Interviewer: Which surface does this antibody Fv cover?

Designer: A largely helical face of an intraflagellar transport protein 56-like protein from Bilateria, possibly a single domain of it. All structures and binding effects here are computed predictions, not laboratory measurements.

Interviewer: The target is: MGQFFYSAKAFDLLEKIDTNPEYWEGKRGACCGLFQMIVAKKEPKEMIHEIFTLLRNSSNPQTEQIIKVMKNWGKENNVIV

The starting design is: VH: EVQLVESGGGLVQPGGSLRLSCATSGYSVSGLYTHWVRQAPGKGLEWVASIDISSGSTNYNQRFKGRFTISLDKSKRTAYLQMNSLRAEDTAVYYCASGFYSNFNYWGQGTLVTVSS VL: DIQMTQSPSSLSASVGDRVTITCRASQSVSRFGLVYLHWYQQKPGKAPKVLISYASYLYSGVPSRFSGSGSGTDFTLTISSLQPEDFATYYCQHYYGGLWTFGQGTKVEIK

Co-folded model of the target and the binder:
Amino acid sequence: MGQFFYSAKAFDLLEKIDTNPEYWEGKRGACCGLFQMIVAKKEPKEMIHEIFTLLRNSSNPQTEQIIKVMKNWGKENNVIV
Amino acid sequence: EVQLVESGGGLVQPGGSLRLSCATSGYSVSGLYTHWVRQAPGKGLEWVASIDISSGSTNYNQRFKGRFTISLDKSKRTAYLQMNSLRAEDTAVYYCASGFYSNFNYWGQGTLVTVSS
Amino acid sequence: DIQMTQSPSSLSASVGDRVTITCRASQSVSRFGLVYLHWYQQKPGKAPKVLISYASYLYSGVPSRFSGSGSGTDFTLTISSLQPEDFATYYCQHYYGGLWTFGQGTKVEIK
């Protein structure tokens, strides 16, 4: 497990306790970093499902737009979602 | 491929205004942010402004305080940089860039703005 | 605000040399174990391209002679064996709280 995944999980836990916007920004940043590592083949492509789960744990209205962007790029890079 | 194409550069007199455009085209992802980054002749890169495509939130390099405005037309997949009260020191190549979060993943070729009498 | 200072501003090197470029932040650039520091290469007349993301992760298609390291305030980009195509200007870049900041650049020249 890479540091991006564990950071994303930590922010996810913090956000469940307190919906502080800082924790959402941290989770979004860690998930975007993990996604970039998947595309760089530094993390397994199967980790994209963990990204989607973590993002969807938020009530943030931006979540599905972010997932849509990642899915489109995943298709272009042979990551099936 | 993601392509970012800047337009609207040219020669303008001091005190003038200019609007730059950044059109996104191609088959791939446009990213989560659109940015403007400039580079004066022989100088380094300087971040100008960014817009979060999902929220519409904007961030500015305070150095350009009140003179430059970034905006987005989602239907045209085009970002704009409105530059007002231009000065000679604003002469630069202006790059449009796209990024997922904290870095600049894709870059356009740049458009030259010359501010001169 | 965080300021990014690169050293040196320029250097001359021969093909095959090991080159080290440093980037220093005025305060720590880590946030919950994440390092938002990135490296770019720019050749004359071209737009920059990303070399290294998050201090140490080599971007796709970048040769393995490039590496990045560092933590806290001090970061390095290393070219283990300089090639003719590596003569360019290199920038570090940081993100913090809605602000993107470039270092002033390091020009790598032949000789």

Designer: Numbering is sequential along each chain. Binder residues carry VH or VL; the others belong to the target. Only steps that improve on the running best are carried forward.

Interviewer: VH F100 rests against F35, Q36, V69 and W73, and VH N105 hydrogen-bonds to Q36. Would VH F100Y/N105R be preferred over the start?

Designer: No, the start is predicted to bind far better. The variant has no reliable placement. A buried hydroxyl or the new charge could be responsible.

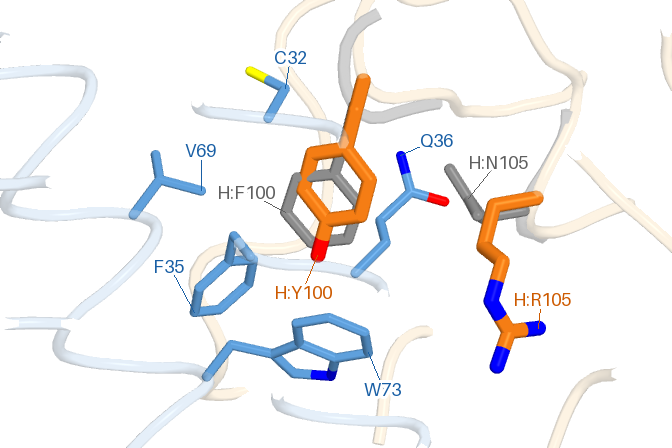
VH F100Y/N105R by F35, Q36 and W73, with old side chains gray, new ones orange and target residues blue. In every panel, a dashed line is a polar contact in that particular model; a bond that most other predictions lack is treated as absent in the text.

Interviewer: Consider VH V29W with VL R31Y/Y36H/Y54I. The first three graze the target, while VL Y54 contacts F4 and G33 and hydrogen-bonds to Q36. Is this bad news?

Designer: Yes, predicted binding is far worse, with no dependable pose. Losing the VL Y54 ring and hydroxyl is one possible cause.

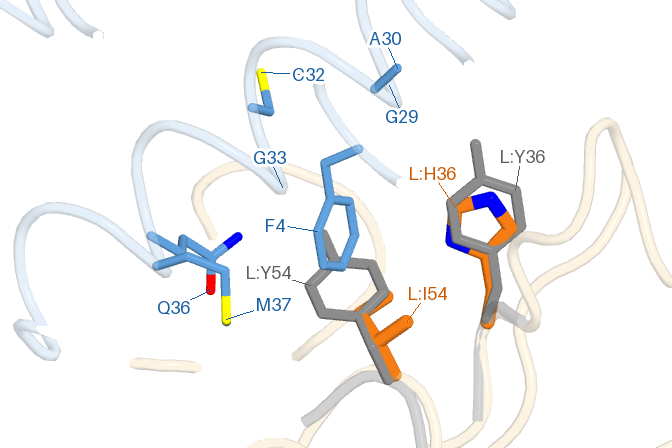
VL Y54I/Y36H near F4, G33 and Q36.

Interviewer: VH V29 only brushes W73. Does VH V29A bind less well?

Designer: No, it is predicted to bind better and becomes the running best. Alanine sits against V69 and W73, perhaps letting CDR-H1 settle closer, although VH F100 leaves W73.

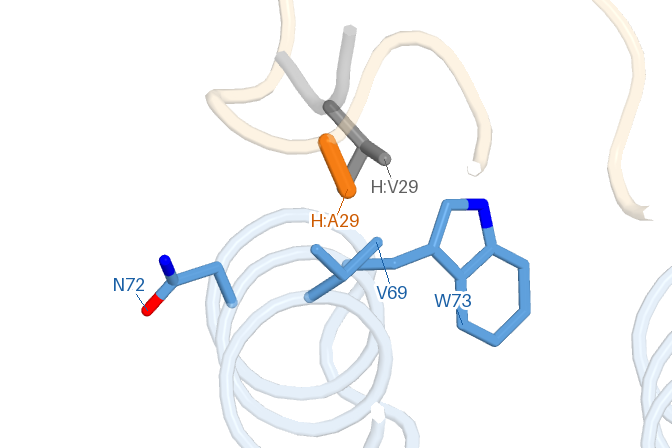
VH V29A beside V69, N72 and W73.

Interviewer: VL L34, in CDR-L1, lies against F4, S7 and A30. Would VL L34E be preferred?

Designer: No, the running best is expected to bind far better. No convincing pose emerges, possibly because burying a negative charge beside F4 and A30 is costly.

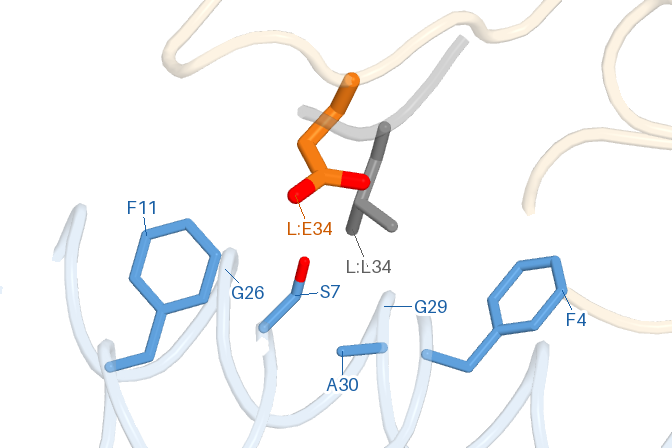
VL L34E near F4, S7 and A30.

Interviewer: VH G31 skims V69, and VL L34 occupies that same patch. Is VH G31I with VL L34Q bad news?

Designer: Yes, modelled binding is far worse, and the pose is uncertain. Isoleucine may crowd a spot suited to glycine, but neither substitution is isolated.

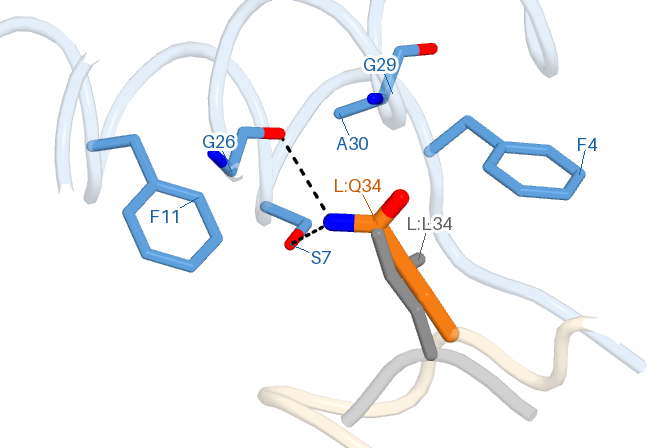
VL L34Q near F4, S7 and A30.

Interviewer: VH S30 lacks steady contact, VH S54 meets Q65, VH N103 hydrogen-bonds to Q36, and VL L34 still covers F4. Does VH S30G/S54I/N103F with VL L34Q bind less well?

Designer: No, predicted binding improves, and all four are kept. VH I54 spans Q62, Q65 and I66, and VH F103 leans on Q36. VL Q34 retains leucine's contacts and adds hydrogen bonds to S7 and the G26 backbone. Both packing and bonding may contribute. Since glutamine fits here, suspicion for the previous step falls on VH G31I.

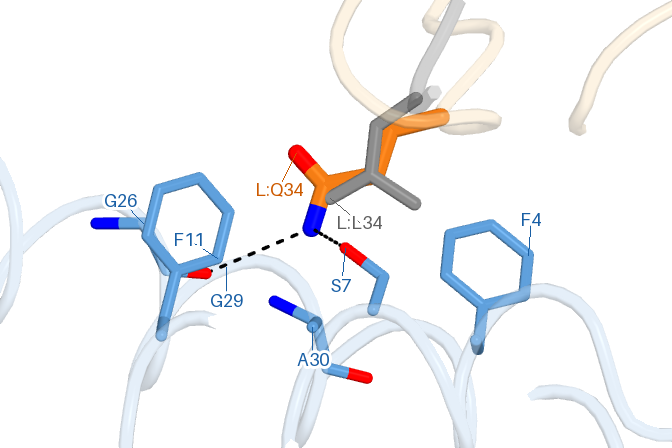
VL L34Q near F4, S7 and G26.

Interviewer: VH A29 now touches N72 and E76, VH Y101 bonds to the E25 backbone, VH N105 meets W73, and VL F32 meets F11. Would VH A29S/Y101F/N105Y with VL F32G be preferred?

Designer: No, the running best is predicted to bind better. VH F101 stays against G29 and C32 without the hydrogen bond, VH S29 only grazes V69, and VL G32 leaves F11. These losses plausibly add up.

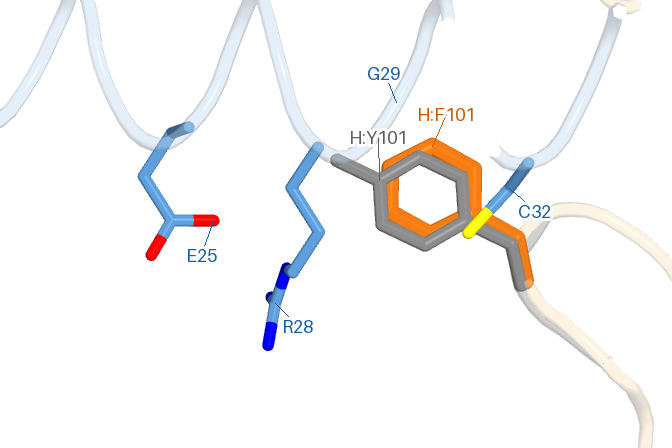
VH Y101F near E25, G29 and C32.

Interviewer: VL V35 makes no lasting target contact. Is VL V35T bad news?

Designer: Neither good nor bad in the prediction, so valine stays. The similarly shaped threonine also lacks steady contact.

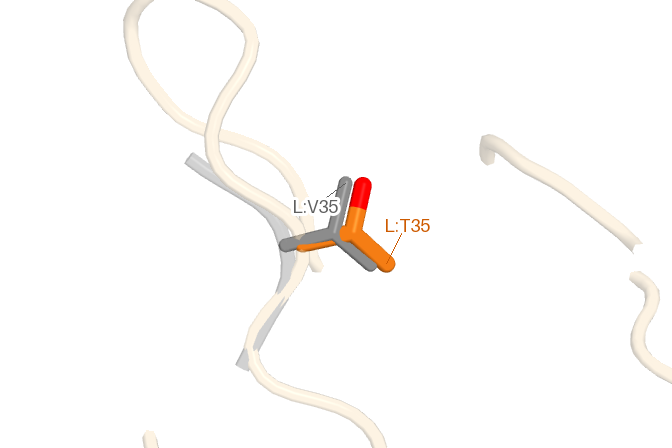
VL V35T, with no target residue close enough to draw.

Interviewer: In CDR-H3, neither VH G99 nor VH S102 steadily touches the target. Does VH G99S/S102T bind less well?

Designer: No, it is computed to bind better, and both carry forward. VH T102 merely brushes Q36, but VH Y101 shifts its backbone hydrogen bond from E25 to G29 and gains G33, while VL Y36 reaches F4. The pair may act by reshaping the loop.

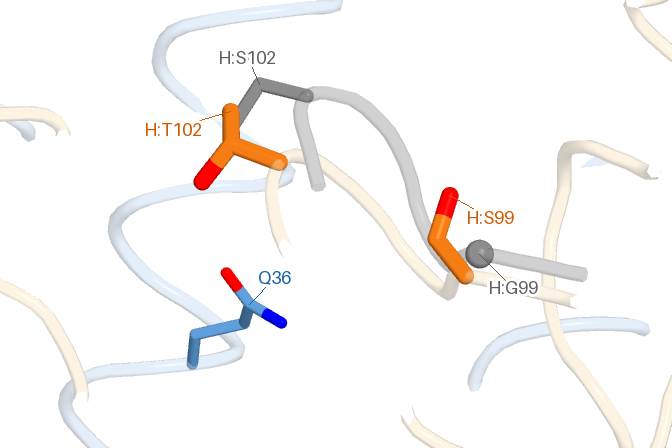
VH G99S/S102T near Q36.

Interviewer: VH Y33 hydrogen-bonds to R28, which forms a salt bridge with VH D52. VH I54 covers Q62 and Q65, and VL F32 covers S7 and F11. Would VH Y33F/D52Q/I54T with VL F32W be preferred?

Designer: No, the prediction strongly favors the running best. VH Q52 and VH T54 bond to Q62, and VL W32 retains F11, but both polar links to R28 vanish. Leaving that arginine without its partners probably costs heavily.

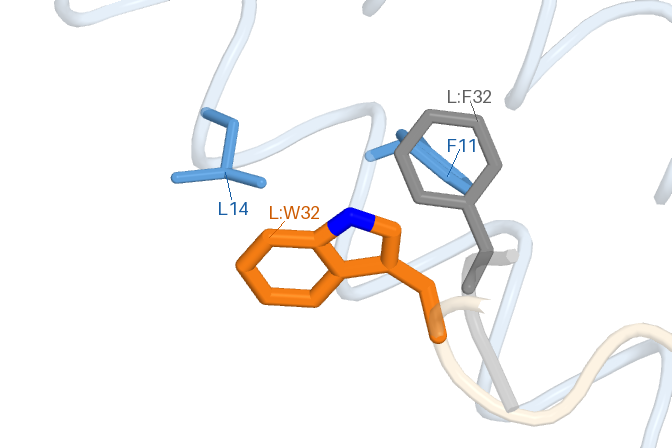
VL F32W near F11 and L14.

Interviewer: VH Y27 lacks steady contact, VH A29 meets E76, VH Y101 bonds to G29, and VH Y106 to N77. Is VH Y27F/A29Y/Y101H/Y106F bad news?

Designer: Yes, modelled binding weakens. VH H101 keeps the G29 bond and VH F27 reaches N72 and E76, but VH Y29 disengages. Hydrogen bonds to N77, N72 and Q36 disappear, which may outweigh the new packing.

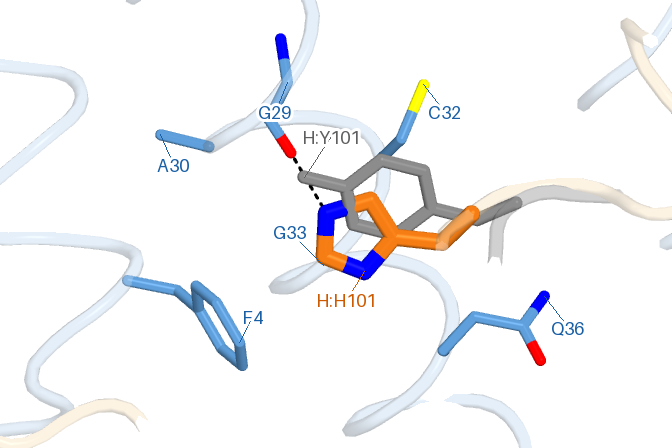
VH Y101H near F4, G29, C32 and G33.

Interviewer: VH S28 bonds to N72, VH I54 covers Q62 and Q65, VH N105 skims W73, and VL F32 meets S7 and F11. Does VH S28G/I54T/N105Y with VL F32I bind less well?

Designer: Yes, less well, as modelled. Glycine gives up the side-chain bond, threonine loses Q62, and isoleucine loses F11. VH Y101 also loses its G29 bond, suggesting the disturbance reaches CDR-H3.

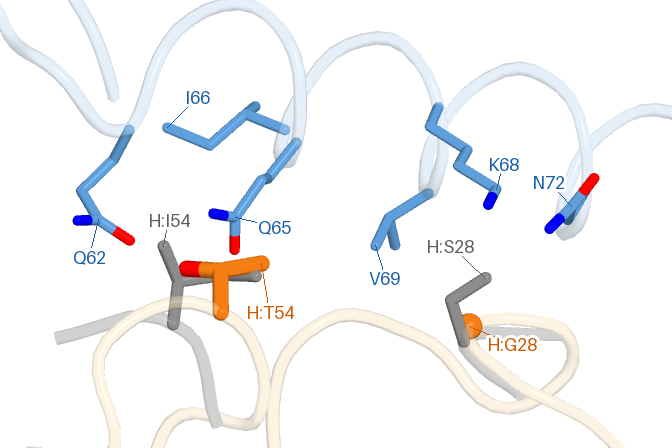
VH S28G/I54T near Q62, Q65 and N72.

Interviewer: VH F100 nestles among C32, F35, Q36, V69, M70 and W73. VH A29 touches E76, while VH G30 and VL Y59 graze W73. Would VH A29V/G30N/F100L with VL Y59V be preferred?

Designer: No, neither design is predicted to bind better. VH L100 retains F35, Q36 and W73, so leucine may fill enough of the pocket. The other new residues make little or no contact.

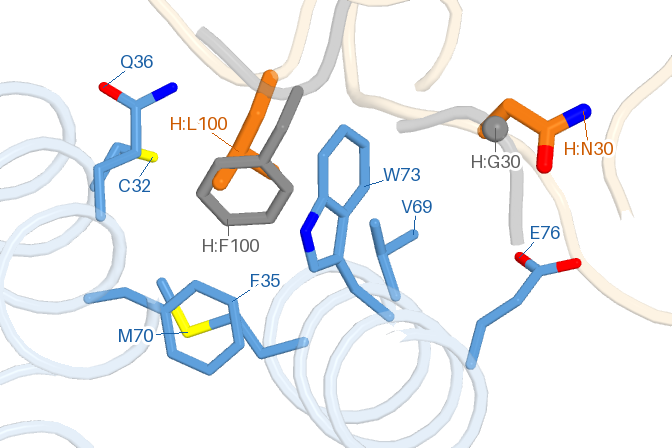
VH G30N/F100L near F35, Q36 and W73.

Interviewer: VL V35 still has no steady contact. Is VL V35T bad news on the current running best?

Designer: No, predicted binding is again about the same, probably because threonine stays off the target too. It is not kept.

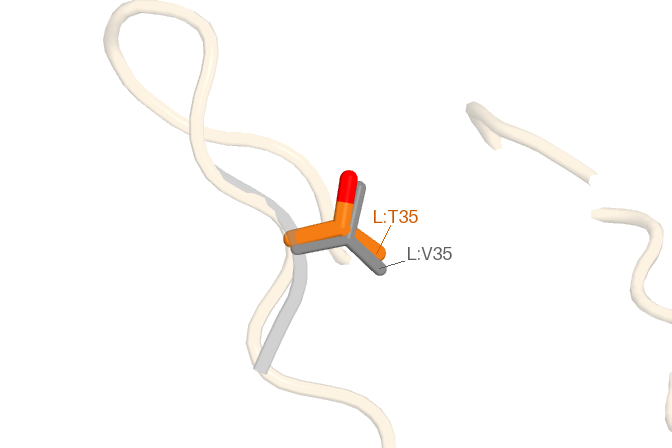
VL V35T, with no target residue in drawing range.

Interviewer: VH S28 bonds to N72, VH G30 skims W73, VH F100 fills its pocket, and VH F103 covers Q36. Does VH S28P/G30Y/F100L/F103I bind less well?

Designer: Yes, far less well in the prediction. Proline touches N72 without the bond, tyrosine and isoleucine barely reach the target, and hydrogen bonds to R28 and G29 go. Since VH F100L is tolerated in another combination, the other three are likelier causes.

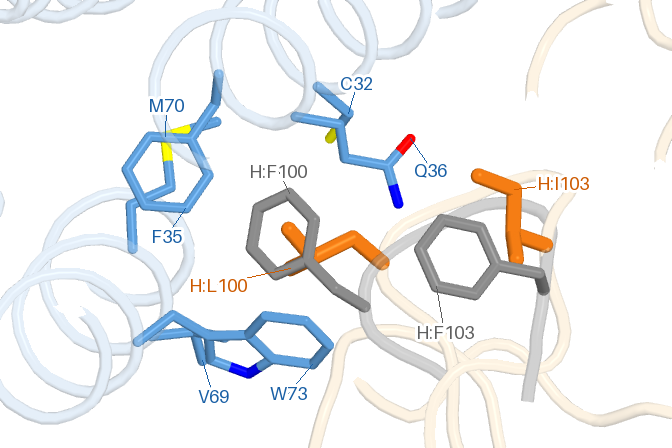
VH F100L/F103I near C32, F35, Q36 and W73.

Interviewer: VH Y101 bonds to the G29 backbone, and VL Y57 lies against M37 and K42. Would VH Y101F with VL Y57N be preferred?

Designer: No, computed binding is about equal, so the running best stands. VH F101 still covers G29, C32 and G33, and VL N57 meets A40 and K42. At VH 101, the ring may matter more than the hydroxyl.

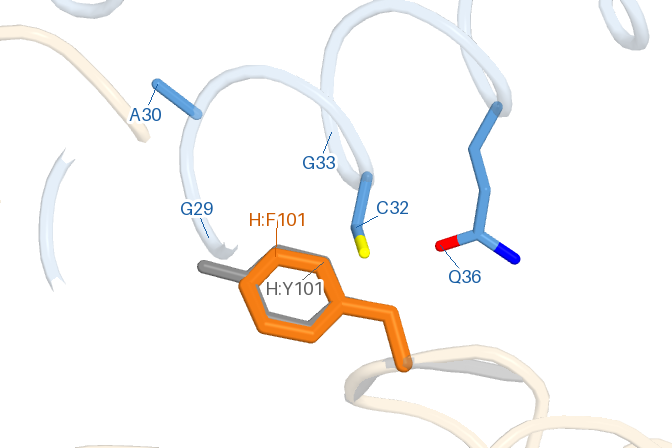
VH Y101F near G29, C32 and G33.

Interviewer: Take VH T34M/G56D with VL V35T/G97S, all at loop positions without steady target contact. Is that bad news?

Designer: No, it is good news for predicted binding, and all four are kept. None of the new residues steadily touches the target either, so the contacts do not explain the gain.

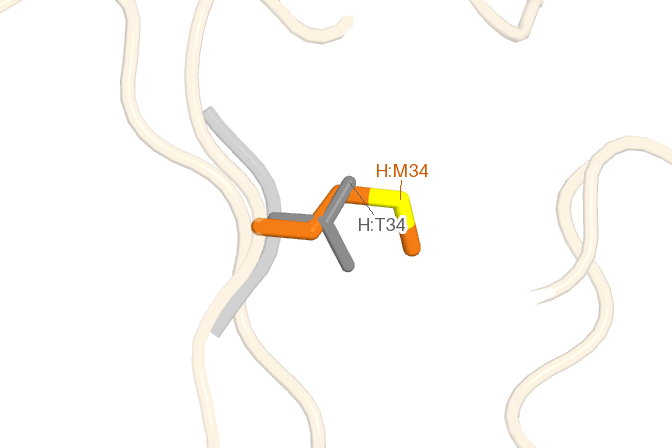
VH T34M, with no target residue near enough to show.

Interviewer: Which design is best overall?

Designer: That one, which is predicted to bind far better than the start, with a confidently modelled interface. It carries VH A29 and VH G30 from V29A/S30G, along with VH T34M/S54I/G56D/G99S/S102T/N103F and VL L34Q/V35T/G97S.

Its sequence is: VH: EVQLVESGGGLVQPGGSLRLSCATSGYSAGGLYMHWVRQAPGKGLEWVASIDIISDSTNYNQRFKGRFTISLDKSKRTAYLQMNSLRAEDTAVYYCASSFYTFFNYWGQGTLVTVSS VL: DIQMTQSPSSLSASVGDRVTITCRASQSVSRFGQTYLHWYQQKPGKAPKVLISYASYLYSGVPSRFSGSGSGTDFTLTISSLQPEDFATYYCQHYYSGLWTFGQGTKVEIK

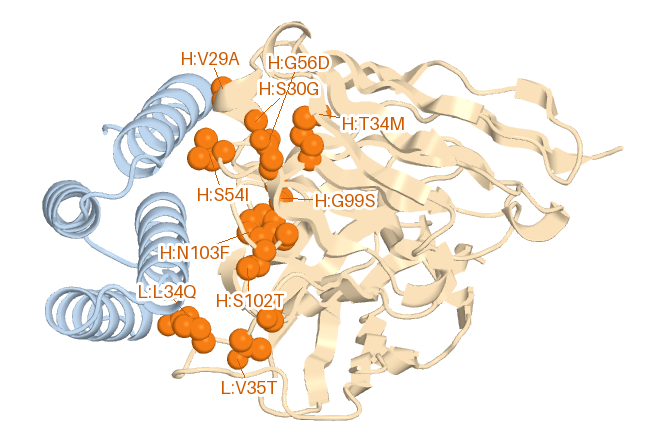
The final complex, with the target pale blue, the binder pale orange and side chains differing from the start as orange spheres.

Interviewer: What does this target want from a binder?

Designer: The predictions favor a hydrophobic CDR-H3 center: phenylalanine, or perhaps leucine, at VH 100 against F35 and W73, a ring at VH 101 over G29, C32 and G33, and phenylalanine at VH 103 on Q36. Around it they favor polar partners: VH Y33 and VH D52 for R28, VH S28 for N72, VH Y106 for N77, and VL Y54 for Q36. Small residues at VH 29 to 31, isoleucine at VH 54 and an uncharged side chain at VL 34 also appear to suit it.

They disfavor glutamate at VL 34, and combinations that put bulky residues at VH 29 to 31 or remove several polar links. Most substitutions come in groups, so these individual preferences are largely inferences.